Engineer: The target is a dirigent protein from Paniceae: MLNDLANFEAAAVAAPAEYRRFTFRDLYMRRTYRGPGANQVVVVNQSGGAAAGNCYGLGATVVHNWAIYDGPGPEAKLVARARGLHIDTTGAGLFYNTFCLMFEHGRFKGSTLQAMGVAPNLDDEYSIVGGSGEFALANGVVNRVVYSREGNTDIDRLTVKGFIPIMRDLHVSS

The starting nanobody, numbered sequentially, is: EVQLVESGGGVVQPGGSLRLSCVASRIIFSKTQMAWYRQTPGNQRDWLATINALGRTAYADSVKGRFTVSRDNAKNTVYLQMNSLRPEDTALYYCRDEFQGYWGQGTLVTVSS

Modelled complex:
Amino acid sequence: MLNDLANFEAAAVAAPAEYRRFTFRDLYMRRTYRGPGANQVVVVNQSGGAAAGNCYGLGATVVHNWAIYDGPGPEAKLVARARGLHIDTTGAGLFYNTFCLMFEHGRFKGSTLQAMGVAPNLDDEYSIVGGSGEFALANGVVNRVVYSREGNTDIDRLTVKGFIPIMRDLHVSS
Amino acid sequence: EVQLVESGGGVVQPGGSLRLSCVASRIIFSKTQMAWYRQTPGNQRDWLATINALGRTAYADSVKGRFTVSRDNAKNTVYLQMNSLRPEDTALYYCRDEFQGYWGQGTLVTVSS
Repeated sequence: MLNDLANFEAAAVAAPAEYRRFTFRDLYMRRTYRGPGANQVVVVNQSGGAAAGNCYGLGATVVHNWAIYDGPGPEAKLVARARGLHIDTTGAGLFYNTFCLMFEHGRFKGSTLQAMGVAPNLDDEYSIVGGSGEFALANGVVNRVVYSREGNTDIDRLTVKGFIPIMRDLHVSS
Repeated sequence: EVQLVESGGGVVQPGGSLRLSCVASRIIFSKTQMAWYRQTPGNQRDWLATINALGRTAYADSVKGRFTVSRDNAKNTVYLQMNSLRPEDTALYYCRDEFQGYWGQGTLVTVSS
């Protein structure tokens, strides 16, 4: 790696801010390609329209509303959704993914985490680049690993780790 | 409209070999990641091998060294070469387009003495 290619300089800063760490482990994201419960749709198809449902090729774009459960089985409860899109940026299936992780239930209902990154489709990691509500100014990562592949539904296990600044306003309203 | 058609399954003795093929149609085969899975009754489909668009491969520990995945983009075909077959390899074998989540119908492999 050439130093001039990075053209990067870093300096330490005094970092007096305090942060609260958060972790969500063992979340299960269901991605259903088609049929009942489908939660993604191809909106830009790069096959020239020849094959329905193609979601790859440079510029291929898929909108998703993936469901996130607290377990992998039928008794699991919906806790959040990953809403966004993913785009093939290389023509070889290296998808750029961006989504809002929106909590649907519990204490964090209505709060969001904003995630993005390149997803090579096996195990991957997305950056948390912000949030809203209880996660205002959040930074962190979402790790994704394969849990199961069956029928029209893929299940991935997610681990979410991050931090938010400690702000006085977060404790005032109660 | 997308079709993945497996073939090459059959009955074979322990220690034998089979080559499975999966011919794809109405997909952009050269740009997708293909995989092989197998399933026994009452169980989830088990991942066996993956080959990405650049030709890189990965294998489950249970088949590493015995199975080889390859692809021929000119024929829209992915292959699974299975060597040193064992009775526990008896299963329905599926190919899959990993990016779009399409499955083939499966081809049966029976390894029996």

Analyst: All structures and binding effects here are model predictions, and experiments might show otherwise.

Engineer: In the binder's CDR1, T32 rests on target Y56, while CDR3's G101 hydrogen-bonds through its backbone to target R34. Does T32G with G101E cost us anything in binding?

Analyst: Yes, much of the predicted binding is lost. E101 gains a salt bridge to target R34 and meets Y33, but G32 hardly reaches Y56. The binder shifts, and its Q100 and Y102 lose contacts with R34, which may outweigh the new charge pair.

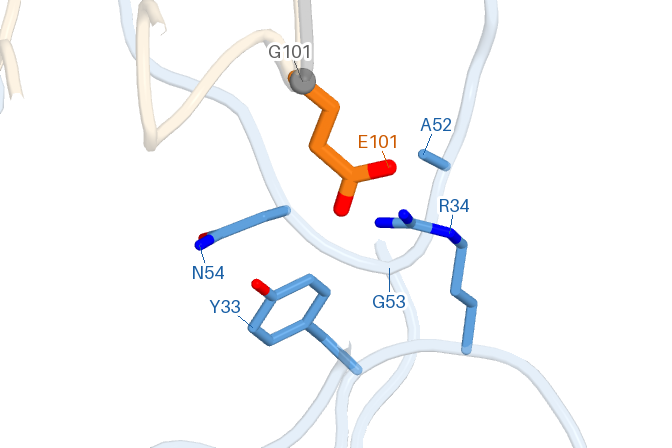
G101E near target Y33 and R34, with the old binder laid onto the new pose: old residue gray, new orange, target residues blue. Here and below, any dashes link polar atoms that lie close in one sampled model; the text counts only contacts that most of the models share.

Engineer: Binder I28 touches target S47 and Y56, and F99 lies against target Y56, G93 and F95. Does I28N with F99T favour or disfavour binding?

Analyst: Neither, as modelled. N28 keeps the backbone hydrogen bond to target Y56, while T99 still meets Y56 and F95 and adds a backbone bond to N54. That may offset the lost bulk.

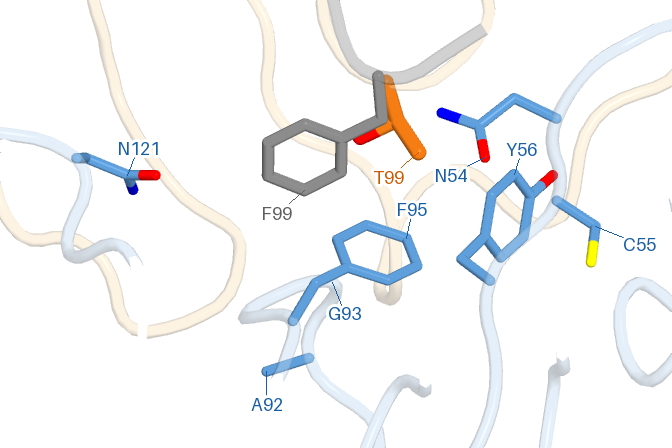
F99T beside target N54, Y56 and F95.

Engineer: D97 in CDR3 only grazes target Y56. What is your best estimate for D97E: stronger, weaker or preserved binding?

Analyst: Stronger, by this estimate, so this mutant becomes the template for further edits. The contacts don't explain it: the longer E97 still only grazes Y56, and binder Q100 loses its hydrogen bond to that residue.

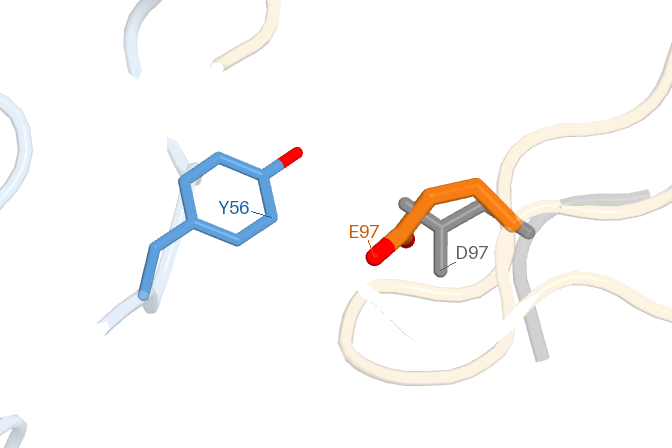
D97E near target Y56.

Engineer: The template's I28 still meets target S47 and Y56, and its F99 covers Y56, G93 and F95. Is there a cost to I28N with F99I?

Analyst: No, predicted binding holds, and the template stays. N28 merely brushes target Q46 and G48, but I99 keeps the phenylalanine's partners, suggesting that this patch accepts an aliphatic side chain too.

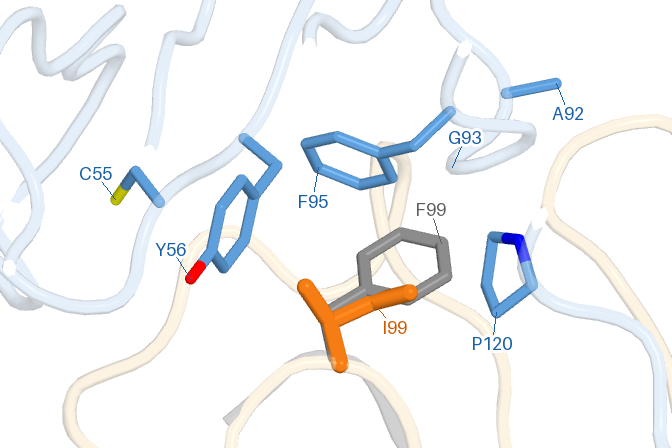
F99I against target Y56, G93 and F95.

Engineer: Comment on I28Y alone, putting a ring where isoleucine touches target S47 and Y56.

Analyst: It neither favours nor disfavours predicted binding, so we keep I28. Y28 retains both partners, reaches target G48 and makes a backbone hydrogen bond to Y56. The position seems to have room for bulk without rewarding it.

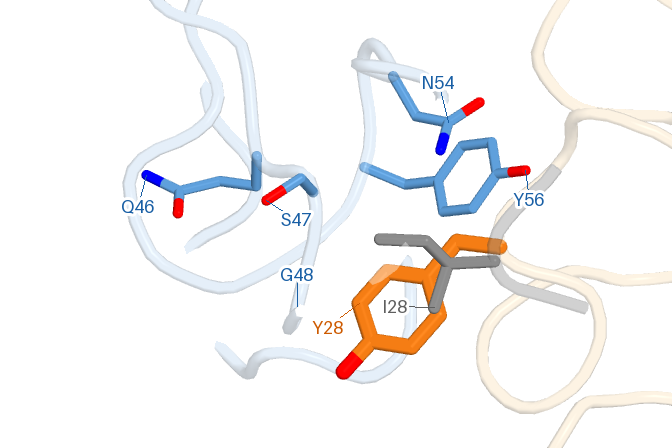
I28Y beside target S47, G48 and Y56.

Engineer: Binder T32 sits on target Y56, and E98 lightly touches target Y33 and L122. How do you estimate T32N with E98R?

Analyst: Much weaker, by this estimate. N32 still meets Y56 and R98 makes only glancing contacts, but binder F99 changes neighbours and framework R45 loses its salt bridge to target E150. The charge reversal may unsettle CDR3, though the edits can't be separated.

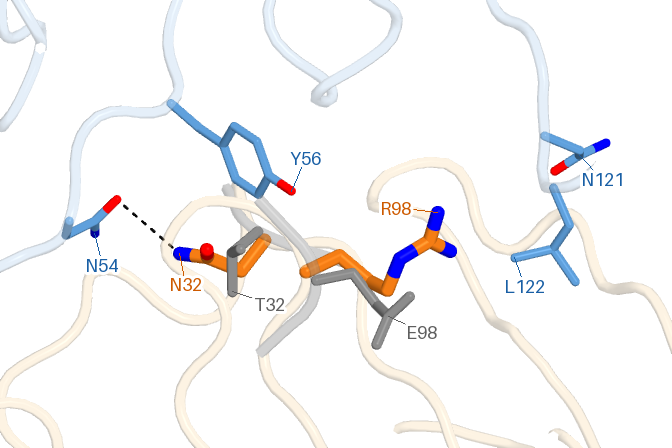
E98R and T32N near target Y56, N121 and L122.

Engineer: I27 and T32 of CDR1 both lean on target Y56. Do we give up any binding with I27V and T32G?

Analyst: Yes, predicted binding falls. V27 keeps Y56 and adds target N54, but G32 nearly loses the ring, and binder R45 and W103 lose packing on target E150 and G151. Both T32G mutants fare poorly, hinting that threonine helps seat the loop.

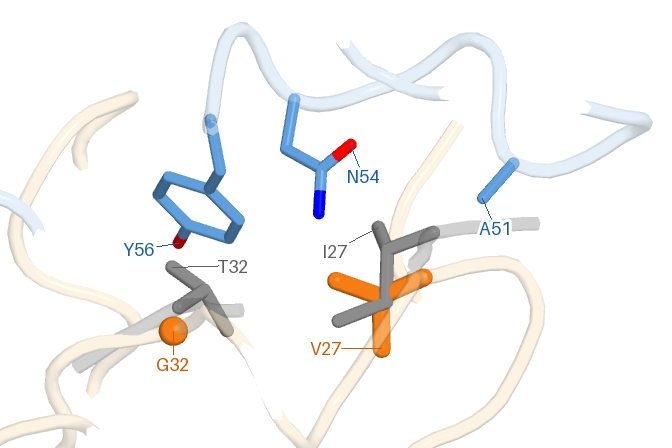
I27V and T32G near target N54 and Y56.

Engineer: Binder E98 skims target Y33 and L122, and G101's backbone bonds to target R34. Is E98V with G101L favourable or unfavourable?

Analyst: Strongly unfavourable in the prediction, which yields no reliable placement of the binder and so no contacts to interpret. Glycine allows tight spacing and unusual backbone angles that CDR3 may need, but either edit could be responsible.

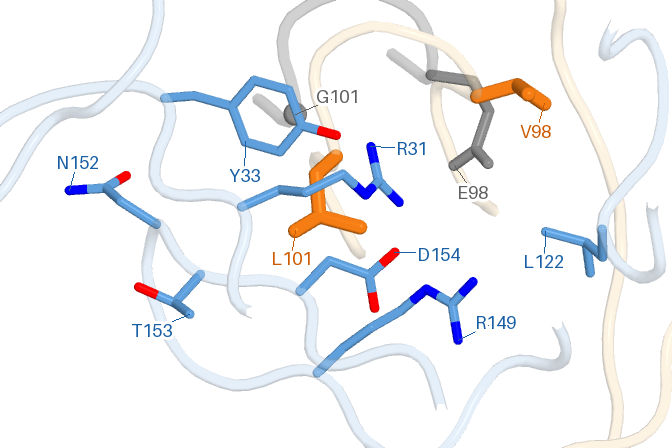
G101L and E98V, with target Y33, L122 and R149 drawn.

Engineer: Binder Q100 touches target C55, and its backbone bonds to target R34. Would Q100V strengthen, weaken or preserve binding?

Analyst: Weaken it greatly, by this estimate. V100 keeps the backbone bond but loses C55. A branched, nonpolar side chain probably suits this stretch of target loop less well than an amide does.

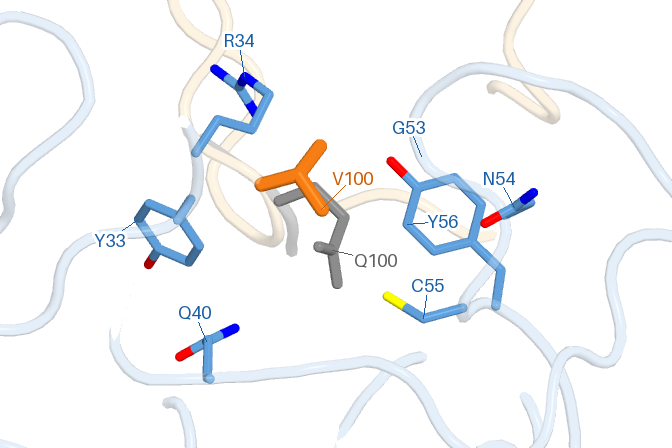
Q100V near target R34 and C55.

Engineer: CDR2's L54 grazes target A92. CDR3's R96 forms a salt bridge with target D154 and lies against R149, despite their like charges. Does L54F with R96L cost anything?

Analyst: Yes, the predicted loss is large, and the complex can't be modelled with confidence. Leucine removes the like-charge pairing but also the possibility of bridging to D154. I suspect the bridge matters more, although L54F may contribute.

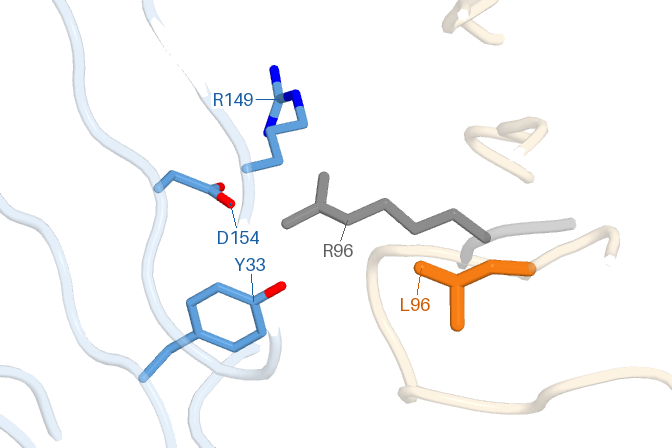
R96L, with target Y33, R149 and D154 drawn.

Engineer: Binder I28 contacts target S47 and Y56, while K31 just brushes target Y56, G57 and G91. Comment on I28L with K31G.

Analyst: The pair disfavours predicted binding. L28 keeps only Y56, and G31 gains a backbone hydrogen bond to target G93. Meanwhile binder R45 and W103 lose contacts with target E150 and G151, so a more flexible CDR1 may seat the binder differently.

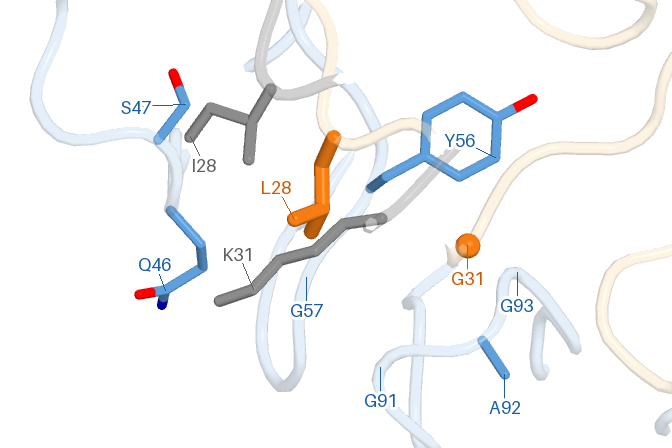
I28L and K31G near target S47, Y56 and G93.

Engineer: What is your estimate for I28P with Q100N? The isoleucine meets target S47 and Y56, and the glutamine meets target R34 and C55.

Analyst: Binding strengthens, by this estimate, and this is the new template. P28 rests on Y56. N100 keeps the R34 backbone bond, nestles against target N54 and Y56, and hydrogen-bonds to Y56 and the C55 backbone. Binder Y102 also bonds to N54, though R45 loses its E150 salt bridge. The shorter amide seems to fit well, but proline may also help by stiffening CDR1.

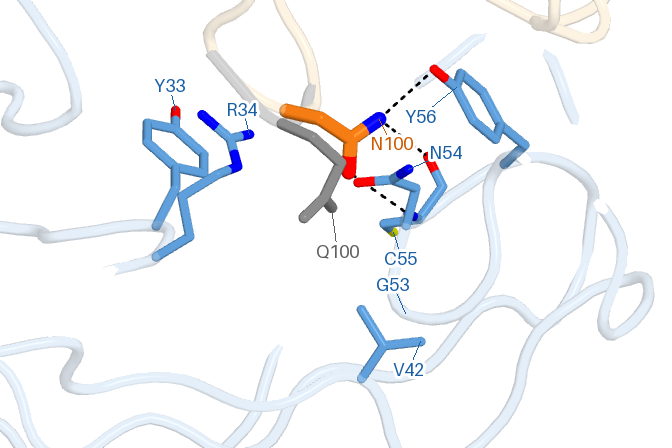
Q100N among target R34, N54, C55 and Y56.

Engineer: Binder A53 sits against target A92, and G101 now lightly touches target Y33, R34 and G151. Would we lose binding with A53L and G101R?

Analyst: Yes, heavily, in a prediction that finds no dependable binding arrangement. Both edits add bulk, and arginine could repel target R34. Every G101 replacement so far fares badly, though always alongside another edit.

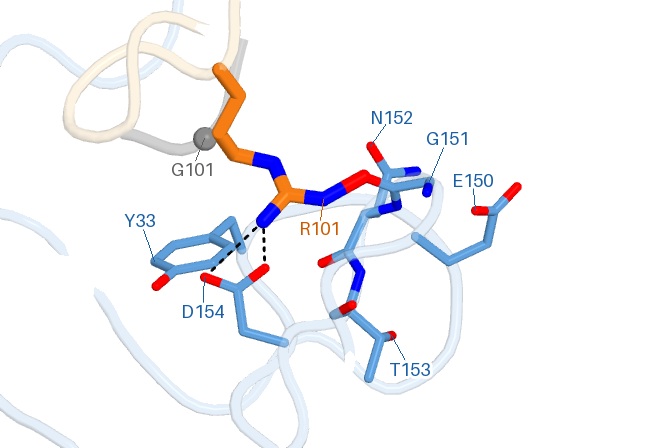
G101R, with target Y33, E150 and G151 drawn.

Engineer: Binder I27 lies on target Y56, while K31 only skims target Q46, Y56, G57 and G91. Which way does I27V with K31L push binding?

Analyst: It favours predicted binding, and both edits join the template. V27 keeps Y56, L31 now presses against it, and binder Y102 gains a hydrogen bond to target R34. Leucine plausibly suits the aromatic ring better than charged lysine, though its effect isn't isolated.

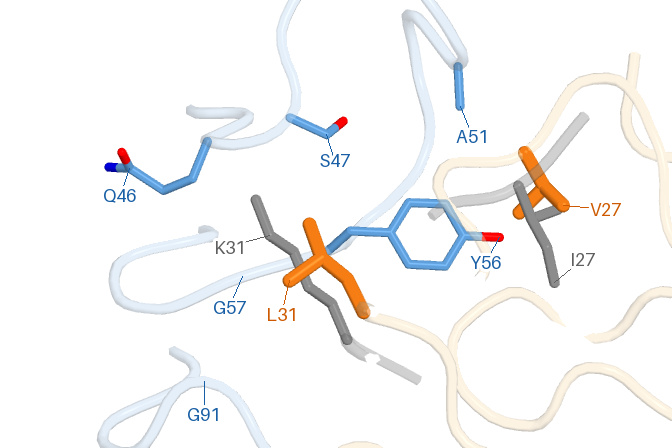
K31L and I27V around target Y56.

Engineer: Binder N100 engages target R34, N54, C55 and Y56. What do you expect from N100A?

Analyst: Far weaker binding, by this estimate. Only the backbone bond to R34 survives at that position. Binder Y102 also loses target N54, and P28 loses A51, suggesting that the asparagine both grips the target loop and supports neighbouring contacts.

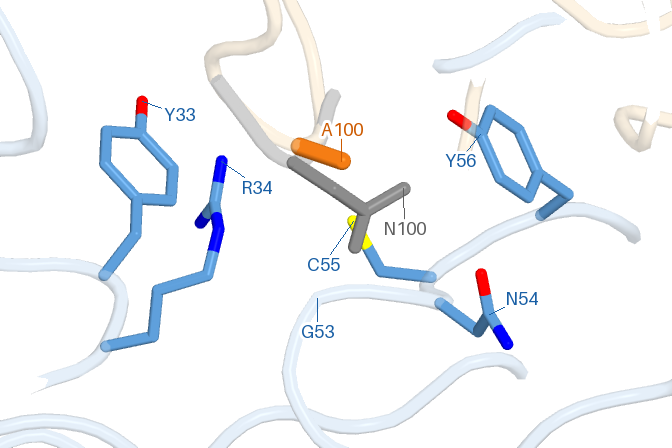
N100A near target R34, N54, C55 and Y56.

Engineer: Binder F99 covers target A92, G93 and F95, and N100 hydrogen-bonds to target C55 and Y56. Is there a price for F99Y with N100L?

Analyst: Yes, a steep one in predicted binding. Y99 adds hydrogen bonds to the backbone of A92 and G93. L100 still touches C55 and Y56 but can't bond to them, and binder Y102 loses its bonds to target R34 and N54. With the valine and alanine results, this suggests position 100 needs polarity as well as size.

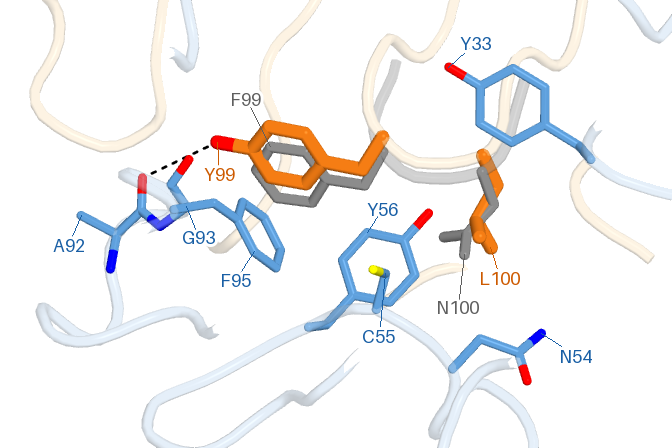
F99Y and N100L near target C55, Y56, A92 and G93.

Engineer: Binder R26 grazes target A50 and A51, and L54 now rests on target A92. Do R26I and L54F favour or disfavour binding?

Analyst: They disfavour it, as modelled. I26 reaches target Y56, but binder V27 loses it, while F54 simply keeps A92. The extra hydrophobic surface appears to trade contacts without improving the fit.

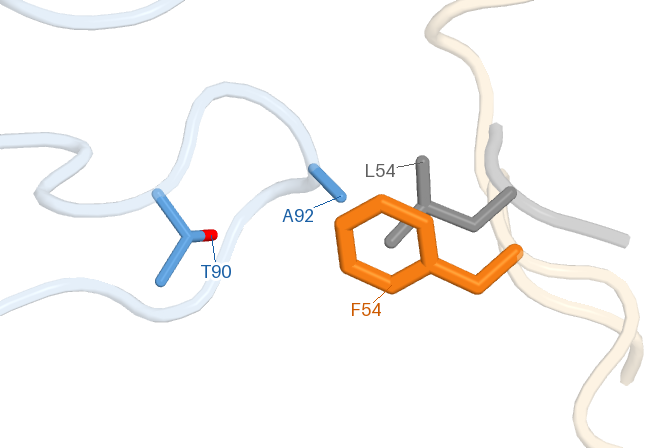
L54F beside target T90 and A92.

Engineer: Which design comes out best overall, and what does this target want?

Analyst: The template carrying I27V, I28P, K31L, D97E and Q100N, predicted to bind far better than the start, with a confidently modelled interface: EVQLVESGGGVVQPGGSLRLSCVASRVPFSLTQMAWYRQTPGNQRDWLATINALGRTAYADSVKGRFTVSRDNAKNTVYLQMNSLRPEDTALYYCREEFNGYWGQGTLVTVSS

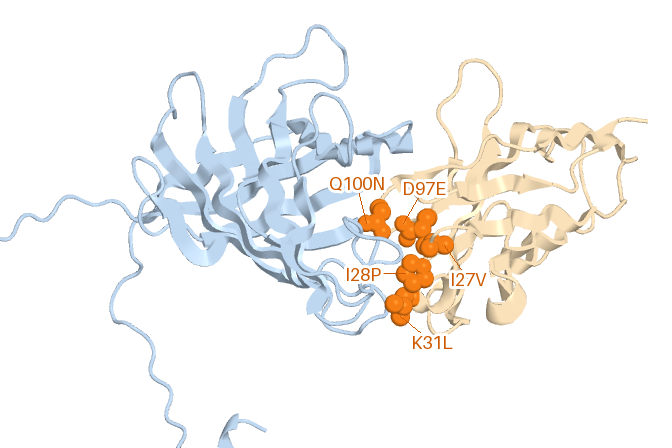
The final complex, with the target pale blue, the binder pale orange and side chains that differ from the start as orange spheres.

Analyst: The predictions favour surrounding target Y56 with compact, mostly nonpolar CDR1 side chains: V27, P28, L31 and T32. Binder E97 also hydrogen-bonds to that tyrosine in the final model. Position 100 has the clearest preference: an amide, with asparagine in the best design, bonding to the target's C55 backbone and Y56. Beside it, binder Y102 bonds to target R34 and N54, and F99 covers A92, G93 and F95. Along the target's strands, binder R96 bridges to D154, while framework Y37, R45 and W103 meet the stretch from R149 to G151.

Positions 28 and 99 appear tolerant. The predictions argue against nonpolar residues at 100 and, less certainly because the edits come in pairs, against glycine at 31 or 32, added bulk at 53, 54 or 101, and replacing R26, R96 or E98.